# Substitutions in a nanobody against a DUF2690 protein

Target, a DUF2690 domain-containing protein from Actinomycetes: MRVLAASVATAGLLLLPATSAHAATAQPASTGPCYTSPSQKNCDRQDPIKQGCNADAVTVAGFTVTRPWGKIELRWSNHCKTNWTRFTAAYESTWAVNVERQSPHLQVGEAVEIAAGGQHYTDMVYAPGPAQACANDVNSDNGACTGYTK

Starting nanobody: QVQLQESGGGLVQAGGSLRLSCTASGRTSGIPAMGWFRQAPGKEREFVATVYSYSPGTDYADSVKGRFTISRDNAKNTVYLQMNSLKPEDTAVYYCAAGRLFSLDEPSEVDYWGQGTQVTVSS

The two are predicted to dock like this:
């Protein structure tokens, strides 16, 4: 009964809730080369979830475009030094959704069918420097970019 | 669904210029990137240049930067490759390429190919 469960009260175990919670939020479910060794080679065109970069991802403050037709978010992982685009479509269409690194120039993304209220995220660019998120309806002139980060 | 037709290839002396055209037809909406690849004899098809439909910018292979310019005329669904200061090593079949991916820098990422146009640069 008190078998090593009694050692549960040890100091390391007294860190349990906070330590476990911090470890859980800090540990991605899967990782890849981009997470382990961030670089253009390891990160460009790679899935942010499969690489583990989504675990610390945030939408960059001031880099959300909200319109009646949709919402564009520039996502950032500080661990991976990567950006990608998350887009939420207000109506069904084929949307060209991309993230763009300013230098060296690279655009990553695709034209994809998104249902009304649906969401799509792109693969990443390694971009410790300026990047922007874009989405455009291929069937109308609805579209925008966030503008480049600094 | 998309057909690509190249034109403008030919024979030119080193140092000369040539302009390639590629006209797209069919269901061209939803094609965010168009560009050019080339294949020299005995070599694999290699990236040359890309232009984008829904965002500004162009991309070039290092070997052609400063000599080649890609451009687009949306009204004509046509992409151009202006090739200046041509060298014998530019001799290749040039292929128009298009795809649903923005990153058209590898042949495996291309959804649609043209039939190719021969460019021959003599010394």
């Amino acid at each position: 009964m008190r078998v090593l469960a009694a050692s549960v009260a040890t100091a390391g175990l007294l860190l349990l809730p906070a330590t476990s919670a911090h470890a859980a939020t800090a540990q991605p479910a899967s990782t890849g080369p981009c997470y382990t060794s961030p670089s253009q080679k390891n990160c460009d065109r790679q899935d942010p979830i499969k690489q583990g970069c989504n675990a610390d991802a945030v939408t960059v403050a001031g880099f959300t475009v909200t319109r009646p037709w949709g919402k564009i978010e520039l996502r950032w992982s500080n661990h991976c030094k990567t950006n990608w685009t998350r887009f939420t479509a207000a109506y069904e269409s084929t949307w060209a959704v991309n993230v763009e690194r300013q230098s060296p120039h690279l655009q990553v993304g695709e034209a994809v069918e998104i249902a009304a209220g649906g969401q799509h995220y792109t693969d990443m660019v390694y971009a410790p420097g300026p990047a922007q998120a874009c989405a455009n309806d291929v069937n109308s002139d609805n579209g925008a970019c966030t503008g480049y980060t600094k | 669904q998309v057909q690509l037709q190249e034109s403008g290839g030919g024979l030119v002396q080193a140092g000369g210029s040539l302009r390639l055209s590629c006209t797209a037809s069919g269901r061209t909406s939803g094609i965010p990137a168009m560009g050019w690849f080339r294949q020299a004899p005995g070599k694999e098809r290699e990236f040359v240049a890309t232009v984008y439909s829904y965002s500004p910018g162009t991309d070039y292979a290092d070997s052609v930067k400063g000599r080649f310019t890609i451009s687009r005329d949306n009204a004509k669904n046509t992409v151009y490759l202006q090739m200046n200061s041509l060298k014998p090593e530019d001799t290749a079949v040039y292929y128009c390429a298009a795809g649903r991916l923005f990153s058209l820098d590898e042949p495996s990422e291309v959804d649609y190919w043209g039939q190719g146009t021969q460019v021959t640069v003599s010394s």

Residues are numbered sequentially along each chain, not by an antibody scheme. All structures and binding effects are computed, not measured.

The site combines target strands, including A96 to N98 and Q107 to A111, with loops bearing R45, H105 and V138. The binder's CDR3 hydrogen-bonds to the backbone of G109 and A111, CDR2 spans H105 to V138, and CDR1 rests against A111. The starting nanobody is the first running best.

## G30N+D105P

Binder G30 in CDR1 grazes target A111 and V138, while D105 in CDR3 forms a salt bridge with target R45. Adding G30N+D105P should make binding far weaker. No reliable pose emerges. Proline removes the charge and constrains the backbone, but either substitution could be responsible.

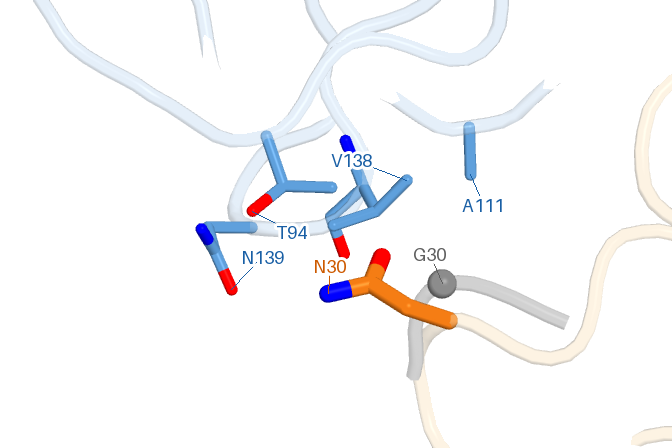
G30N on the earlier pose near target A111 and V138, with the old side chain gray, the new one orange and the target blue. Each close-up shows one of several predicted models, with close polar atoms joined by dashes; the text counts only contacts that most of the models share.

## S29W+D59Y

Binder S29 in CDR1 lightly touches target V138 and N139; D59 in CDR2 hydrogen-bonds to and lies against target H105. Following S29W+D59Y, the binder is predicted to bind far less tightly. Its placement becomes uncertain, perhaps because one or both bulky rings fit poorly.

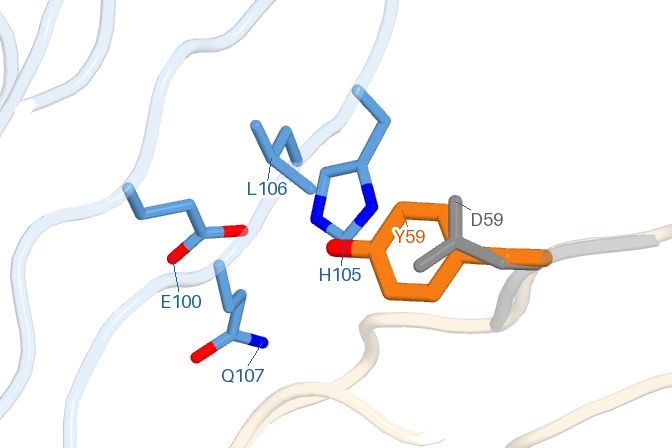
D59Y on the earlier pose near target E100 and H105.

## R100H+L101R

In CDR3, binder R100 hydrogen-bonds to the backbone of target A111, using both its main chain and side chain. L101 skims target G109 and E110. Applied to the starting design, R100H+L101R favors predicted binding, and this becomes the running best.

H100 keeps only the main-chain bond, and R101 remains in light contact, so the contacts do not explain the gain. Arginine may suit the nearby acidic E110, but neither substitution can be credited alone.

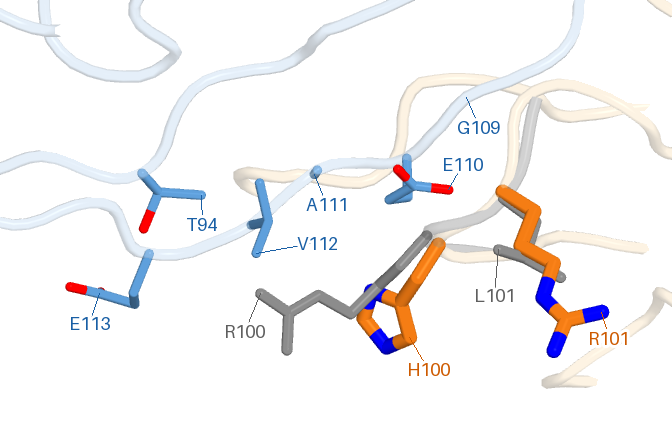
R100H+L101R beside target G109, E110 and A111.

## Y54D

Binder Y54 in CDR2 rests on target A96, N136 and V138, with a backbone hydrogen bond to N136. As long as Y54D is included, the binder is expected to fall far short of the running best. The pose is unresolved. A short, charged aspartate probably cannot cover this partly nonpolar patch.

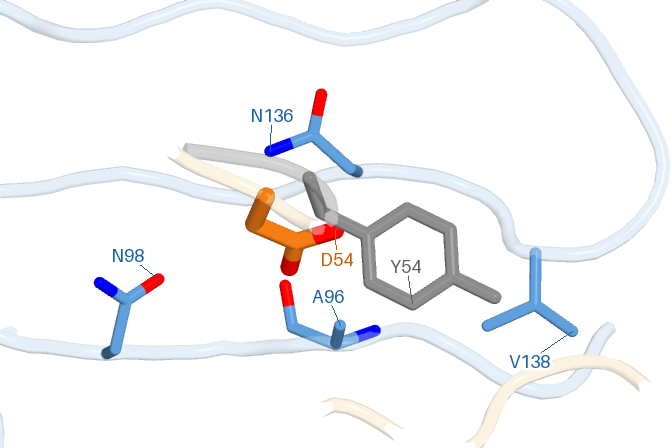
Y54D on the earlier pose near target A96, N136 and V138.

## Y52K

Binder Y52, also in CDR2, lies against target Q107. The Y52K mutation severely compromises predicted affinity. No dependable pose remains, suggesting that a flexible, charged chain cannot replace the flat ring.

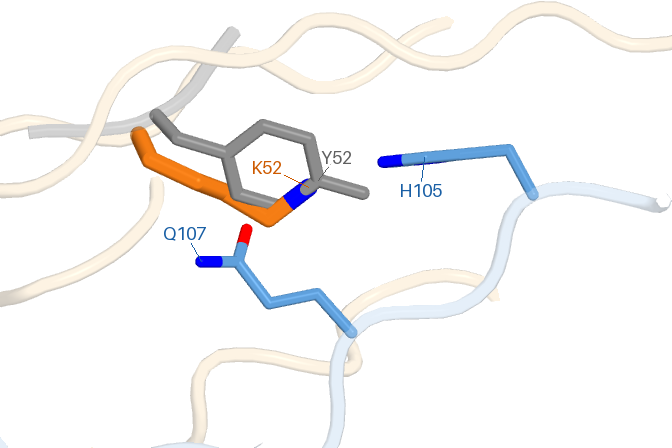
Y52K near target H105 and Q107.

## Y54V+D105W

This design replaces binder Y54, on the target's A96 patch, and D105, the partner of target R45. If edited by Y54V+D105W, the binder should bind far less strongly. It has no clear placement. Valine offers less surface than tyrosine and tryptophan cannot form a salt bridge; either may matter.

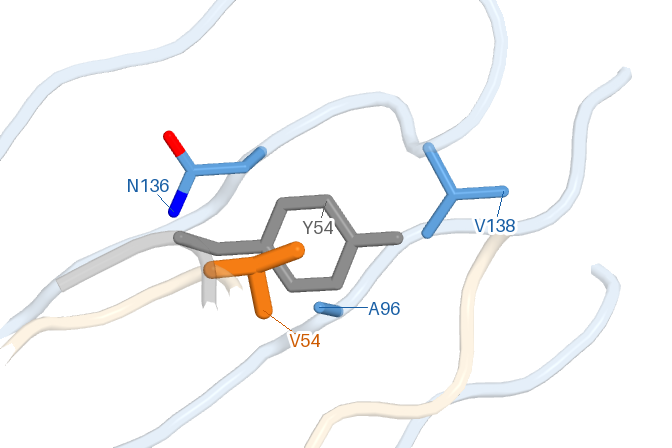
Y54V near target A96, N136 and V138.

## G30K+F102M

Binder G30 sits at the interface's edge. F102 in CDR3 is central, contacting target A96, N98, Q107, G109 and E110 and pairing its backbone with G109. Adding G30K+F102M should weaken binding greatly. No credible pose results. Methionine may fill the ring's space poorly, although the lysine could also contribute.

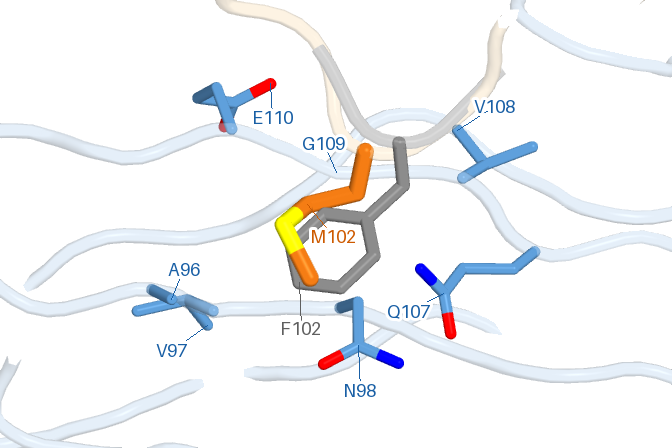
F102M among target A96, N98, Q107 and G109.

## Y54R+D59L

Both substitutions fall in CDR2, where binder Y54 covers target A96 and V138, and D59 bonds to target H105. Following Y54R+D59L, the binder is predicted to hold the target far less tightly. The pose is uncertain. Arginine brings charge to a partly nonpolar surface and leucine's side chain cannot hydrogen-bond, so both are suspects.

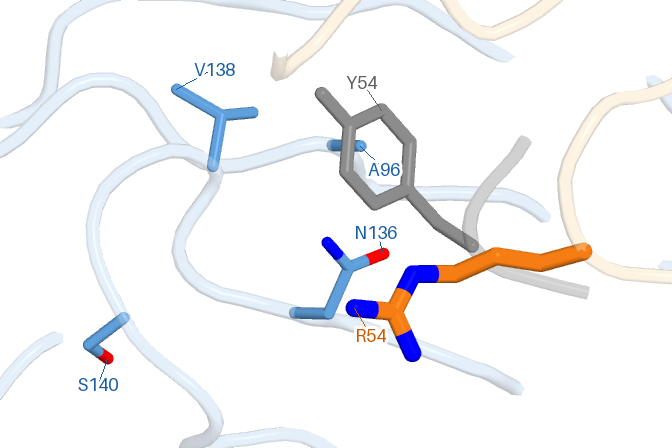
Y54R near target A96, N136 and V138.

## G30M+R101S

Binder G30 grazes target A111 and V138, and R101 brushes target G109 and E110. Applied to the running best, G30M+R101S strongly disfavors predicted binding.

M30 reaches target T94, and S101 stays in light contact. Binder S103 gains a hydrogen bond to the backbone of target Q107, while Y54 loses its bond to N136. New contacts evidently need not improve a design.

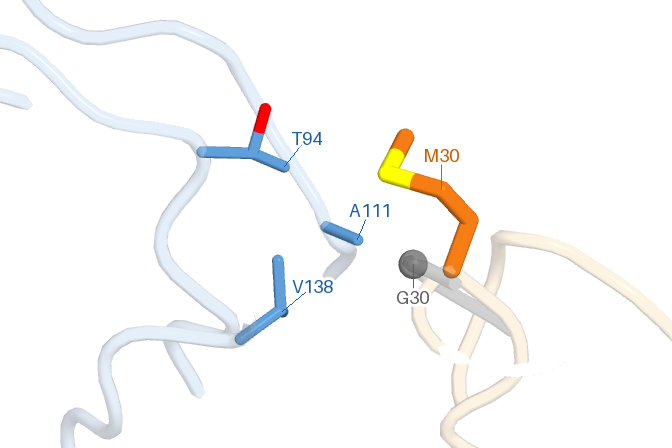
G30M near target T94, A111 and V138.

## Y54W+F102E

Binder Y54 and F102 both touch target A96, with F102 also lying along the Q107 strand. With Y54W+F102E included, the binder is expected to trail the running best badly. No pose is well defined. Glutamate near target E110 is plausibly unfavorable, so this design cannot tell us whether tryptophan alone would fit.

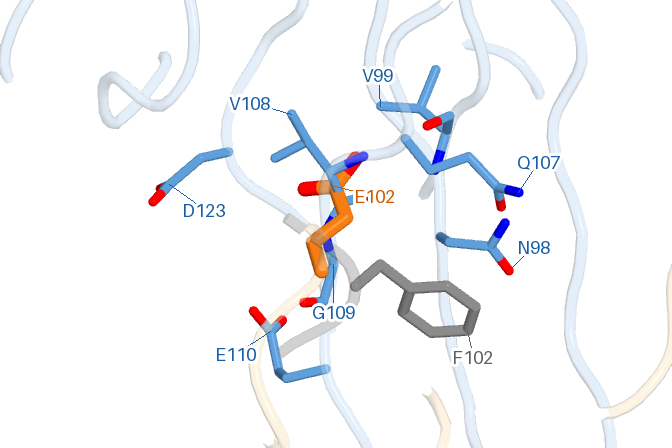
F102E on the earlier pose near target N98, Q107 and E110.

## D105N

Binder D105 pairs its negative charge with target R45. The D105N mutation spares predicted affinity, leaving the running best in place. N105 hydrogen-bonds to R45, so a similarly shaped neutral partner appears sufficient. The bond from binder Y54 to target N136 disappears without evident cost.

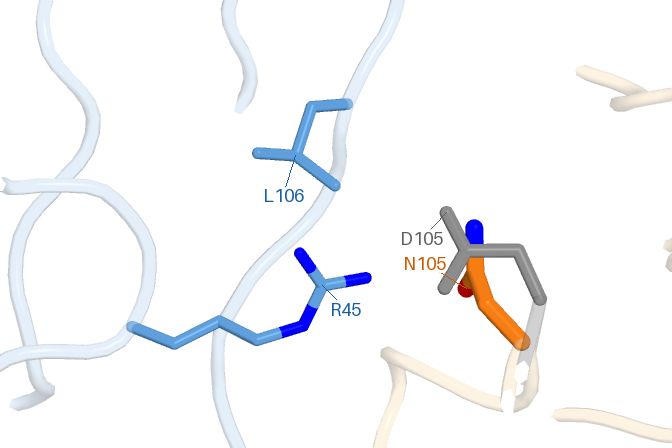
D105N beside target R45 and L106.

## E109D

Binder E109 in CDR3 makes only glancing contact with target R45. If edited by E109D, the binder should bind about as strongly, and the running best stands. The shorter aspartate has no steady target contact, suggesting the original touch contributes little.

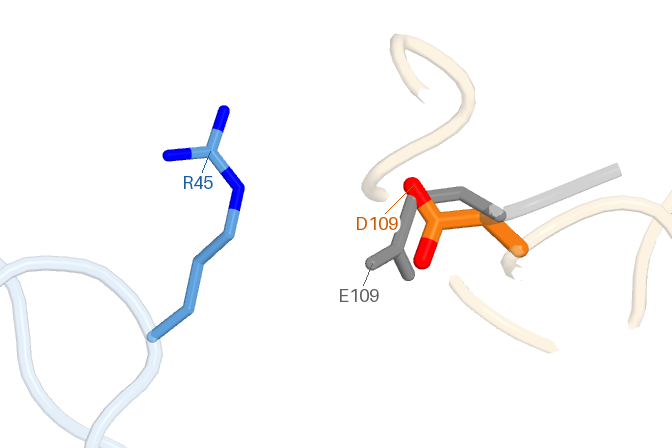
E109D near target R45.

## Y54N+R101S

Binder Y54 covers target A96, N136 and V138, while R101 skims G109 and E110. Adding Y54N+R101S should make binding much weaker. The binder has no convincing placement. Losing the ring is a likely cause, as with Y54D, though the serine may share responsibility.

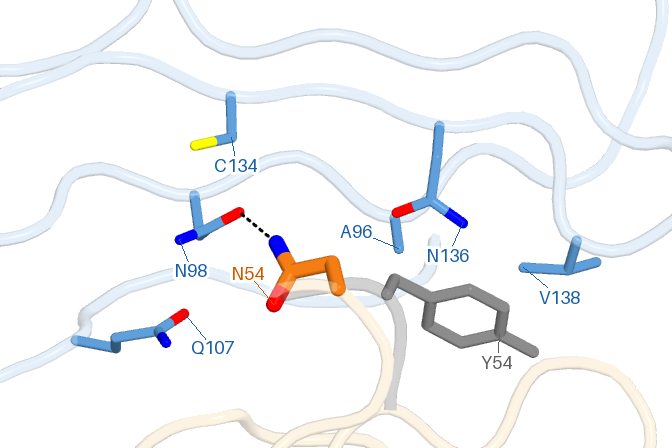
Y54N near target A96, N136 and V138.

## F102N

Binder F102 lies between target A96 and N98 on one strand and Q107 to E110 on another. Following F102N, the binder is predicted to bind far less tightly. It adopts a different pose, with N102 against target C145. The phenyl ring therefore seems to anchor the original arrangement.

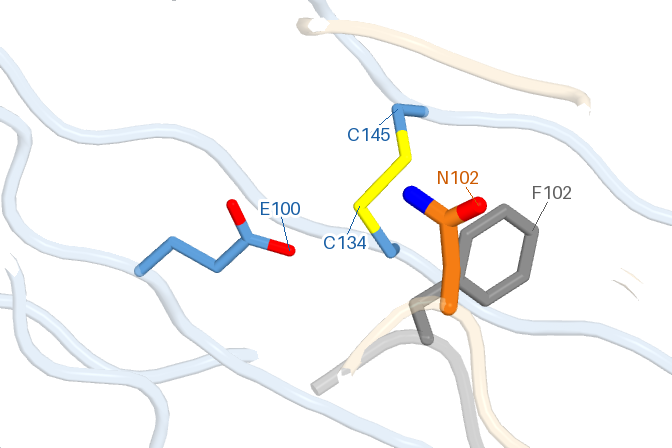
F102N with the old binder laid onto the new pose, near target C134 and C145.

## S103W

Binder S103 in CDR3 lightly touches target R45 and Q107. Applied to the running best, S103W heavily disfavors predicted binding. W103 presses against target R45, V108 and G109. The added contact does not explain the loss, although the ring may crowd the neighboring backbone pairing.

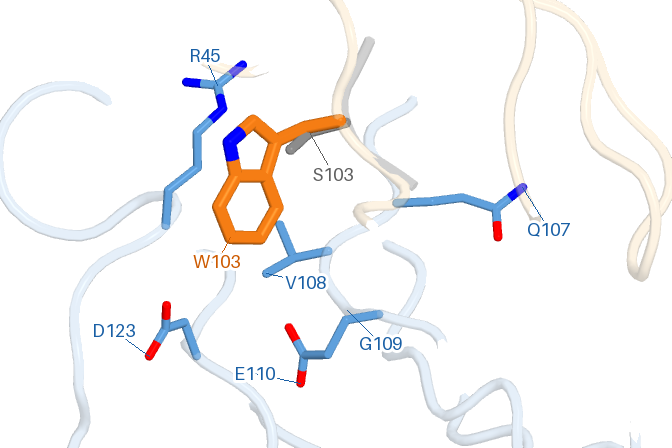
S103W against target R45, V108 and G109.

## R101S

Binder R101, in light contact with target G109 and E110, now changes alone. As long as R101S is included, the binder is expected to underperform the running best.

S101 keeps the light contact, binder S103 bonds to the backbone of target Q107, and Y54 loses its bond to N136. D105N tolerates that same loss, so weakened attraction to target E110 is a likelier cause. The larger drop with G30M+R101S suggests that M30 adds its own penalty.

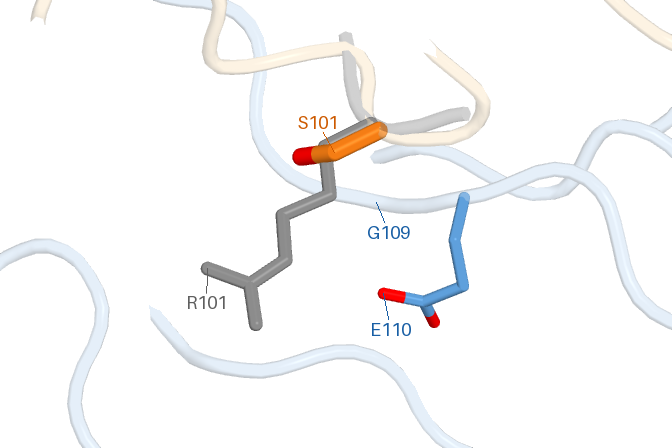
R101S beside target G109 and E110.

## P32K+S103L

Binder P32 in CDR1 rests on target A111, and S103 sits near target R45 and Q107. The P32K+S103L mutations sharply compromise predicted affinity. No trustworthy pose is found. Losing proline's rigidity or adding bulk at 103 could each be responsible.

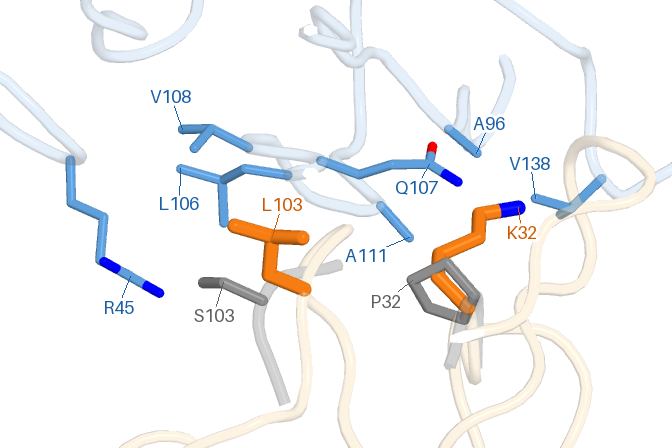
P32K+S103L on the earlier pose near target R45, Q107 and A111.

## G57S

Binder G57 in CDR2 has no steady contact with the target. If edited by G57S, the binder should bind more strongly, and this becomes the running best.

S57 hydrogen-bonds to target E100 and H105 and rests against H105. A small hydroxyl side chain seems to reach these polar partners without crowding them. The gain comes despite binder Y54 losing its bond to N136.

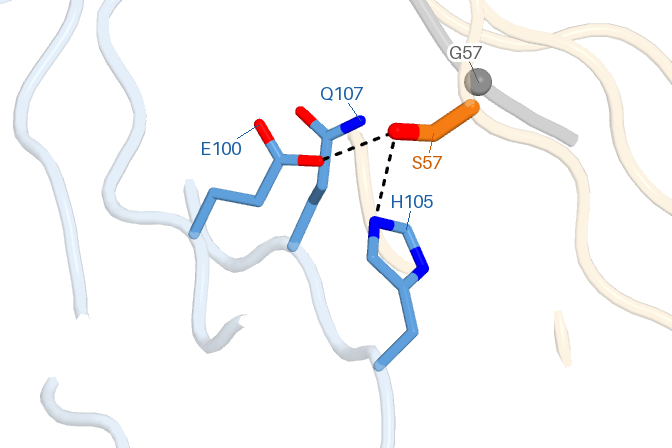
G57S near target E100, H105 and Q107.

## G57S+R100H+L101R

The overall best carries these three substitutions. Its interface is modelled with confidence, and it is predicted to bind far better than the starting nanobody.

Final sequence: QVQLQESGGGLVQAGGSLRLSCTASGRTSGIPAMGWFRQAPGKEREFVATVYSYSPSTDYADSVKGRFTISRDNAKNTVYLQMNSLKPEDTAVYYCAAGHRFSLDEPSEVDYWGQGTQVTVSS

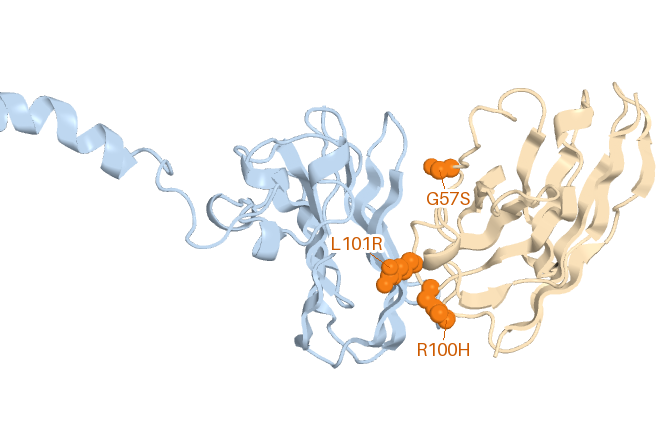
The final complex, with the target pale blue, the binder pale orange and the changed side chains as orange spheres.

## What this target wants

The predictions favor an aromatic core: binder F102 across target A96, N98 and the Q107 strand, Y54 on A96 and N136, and Y52 against H105 and Q107. Binder positions 100 and 102 secure that strand through backbone hydrogen bonds to A111 and G109.

Around this core, they favor small polar side chains: S57 for target E100 and H105, D59 for H105, and aspartate or asparagine at binder 105 for R45. Arginine is preferred to serine at binder 101, while binder 109 accepts either acidic residue.

They disfavor exchanging the aromatic rings for small or charged groups, and adding bulk at binder 103. Larger residues at 29, 30 and 32 also appear only in poorer designs, though always alongside another substitution.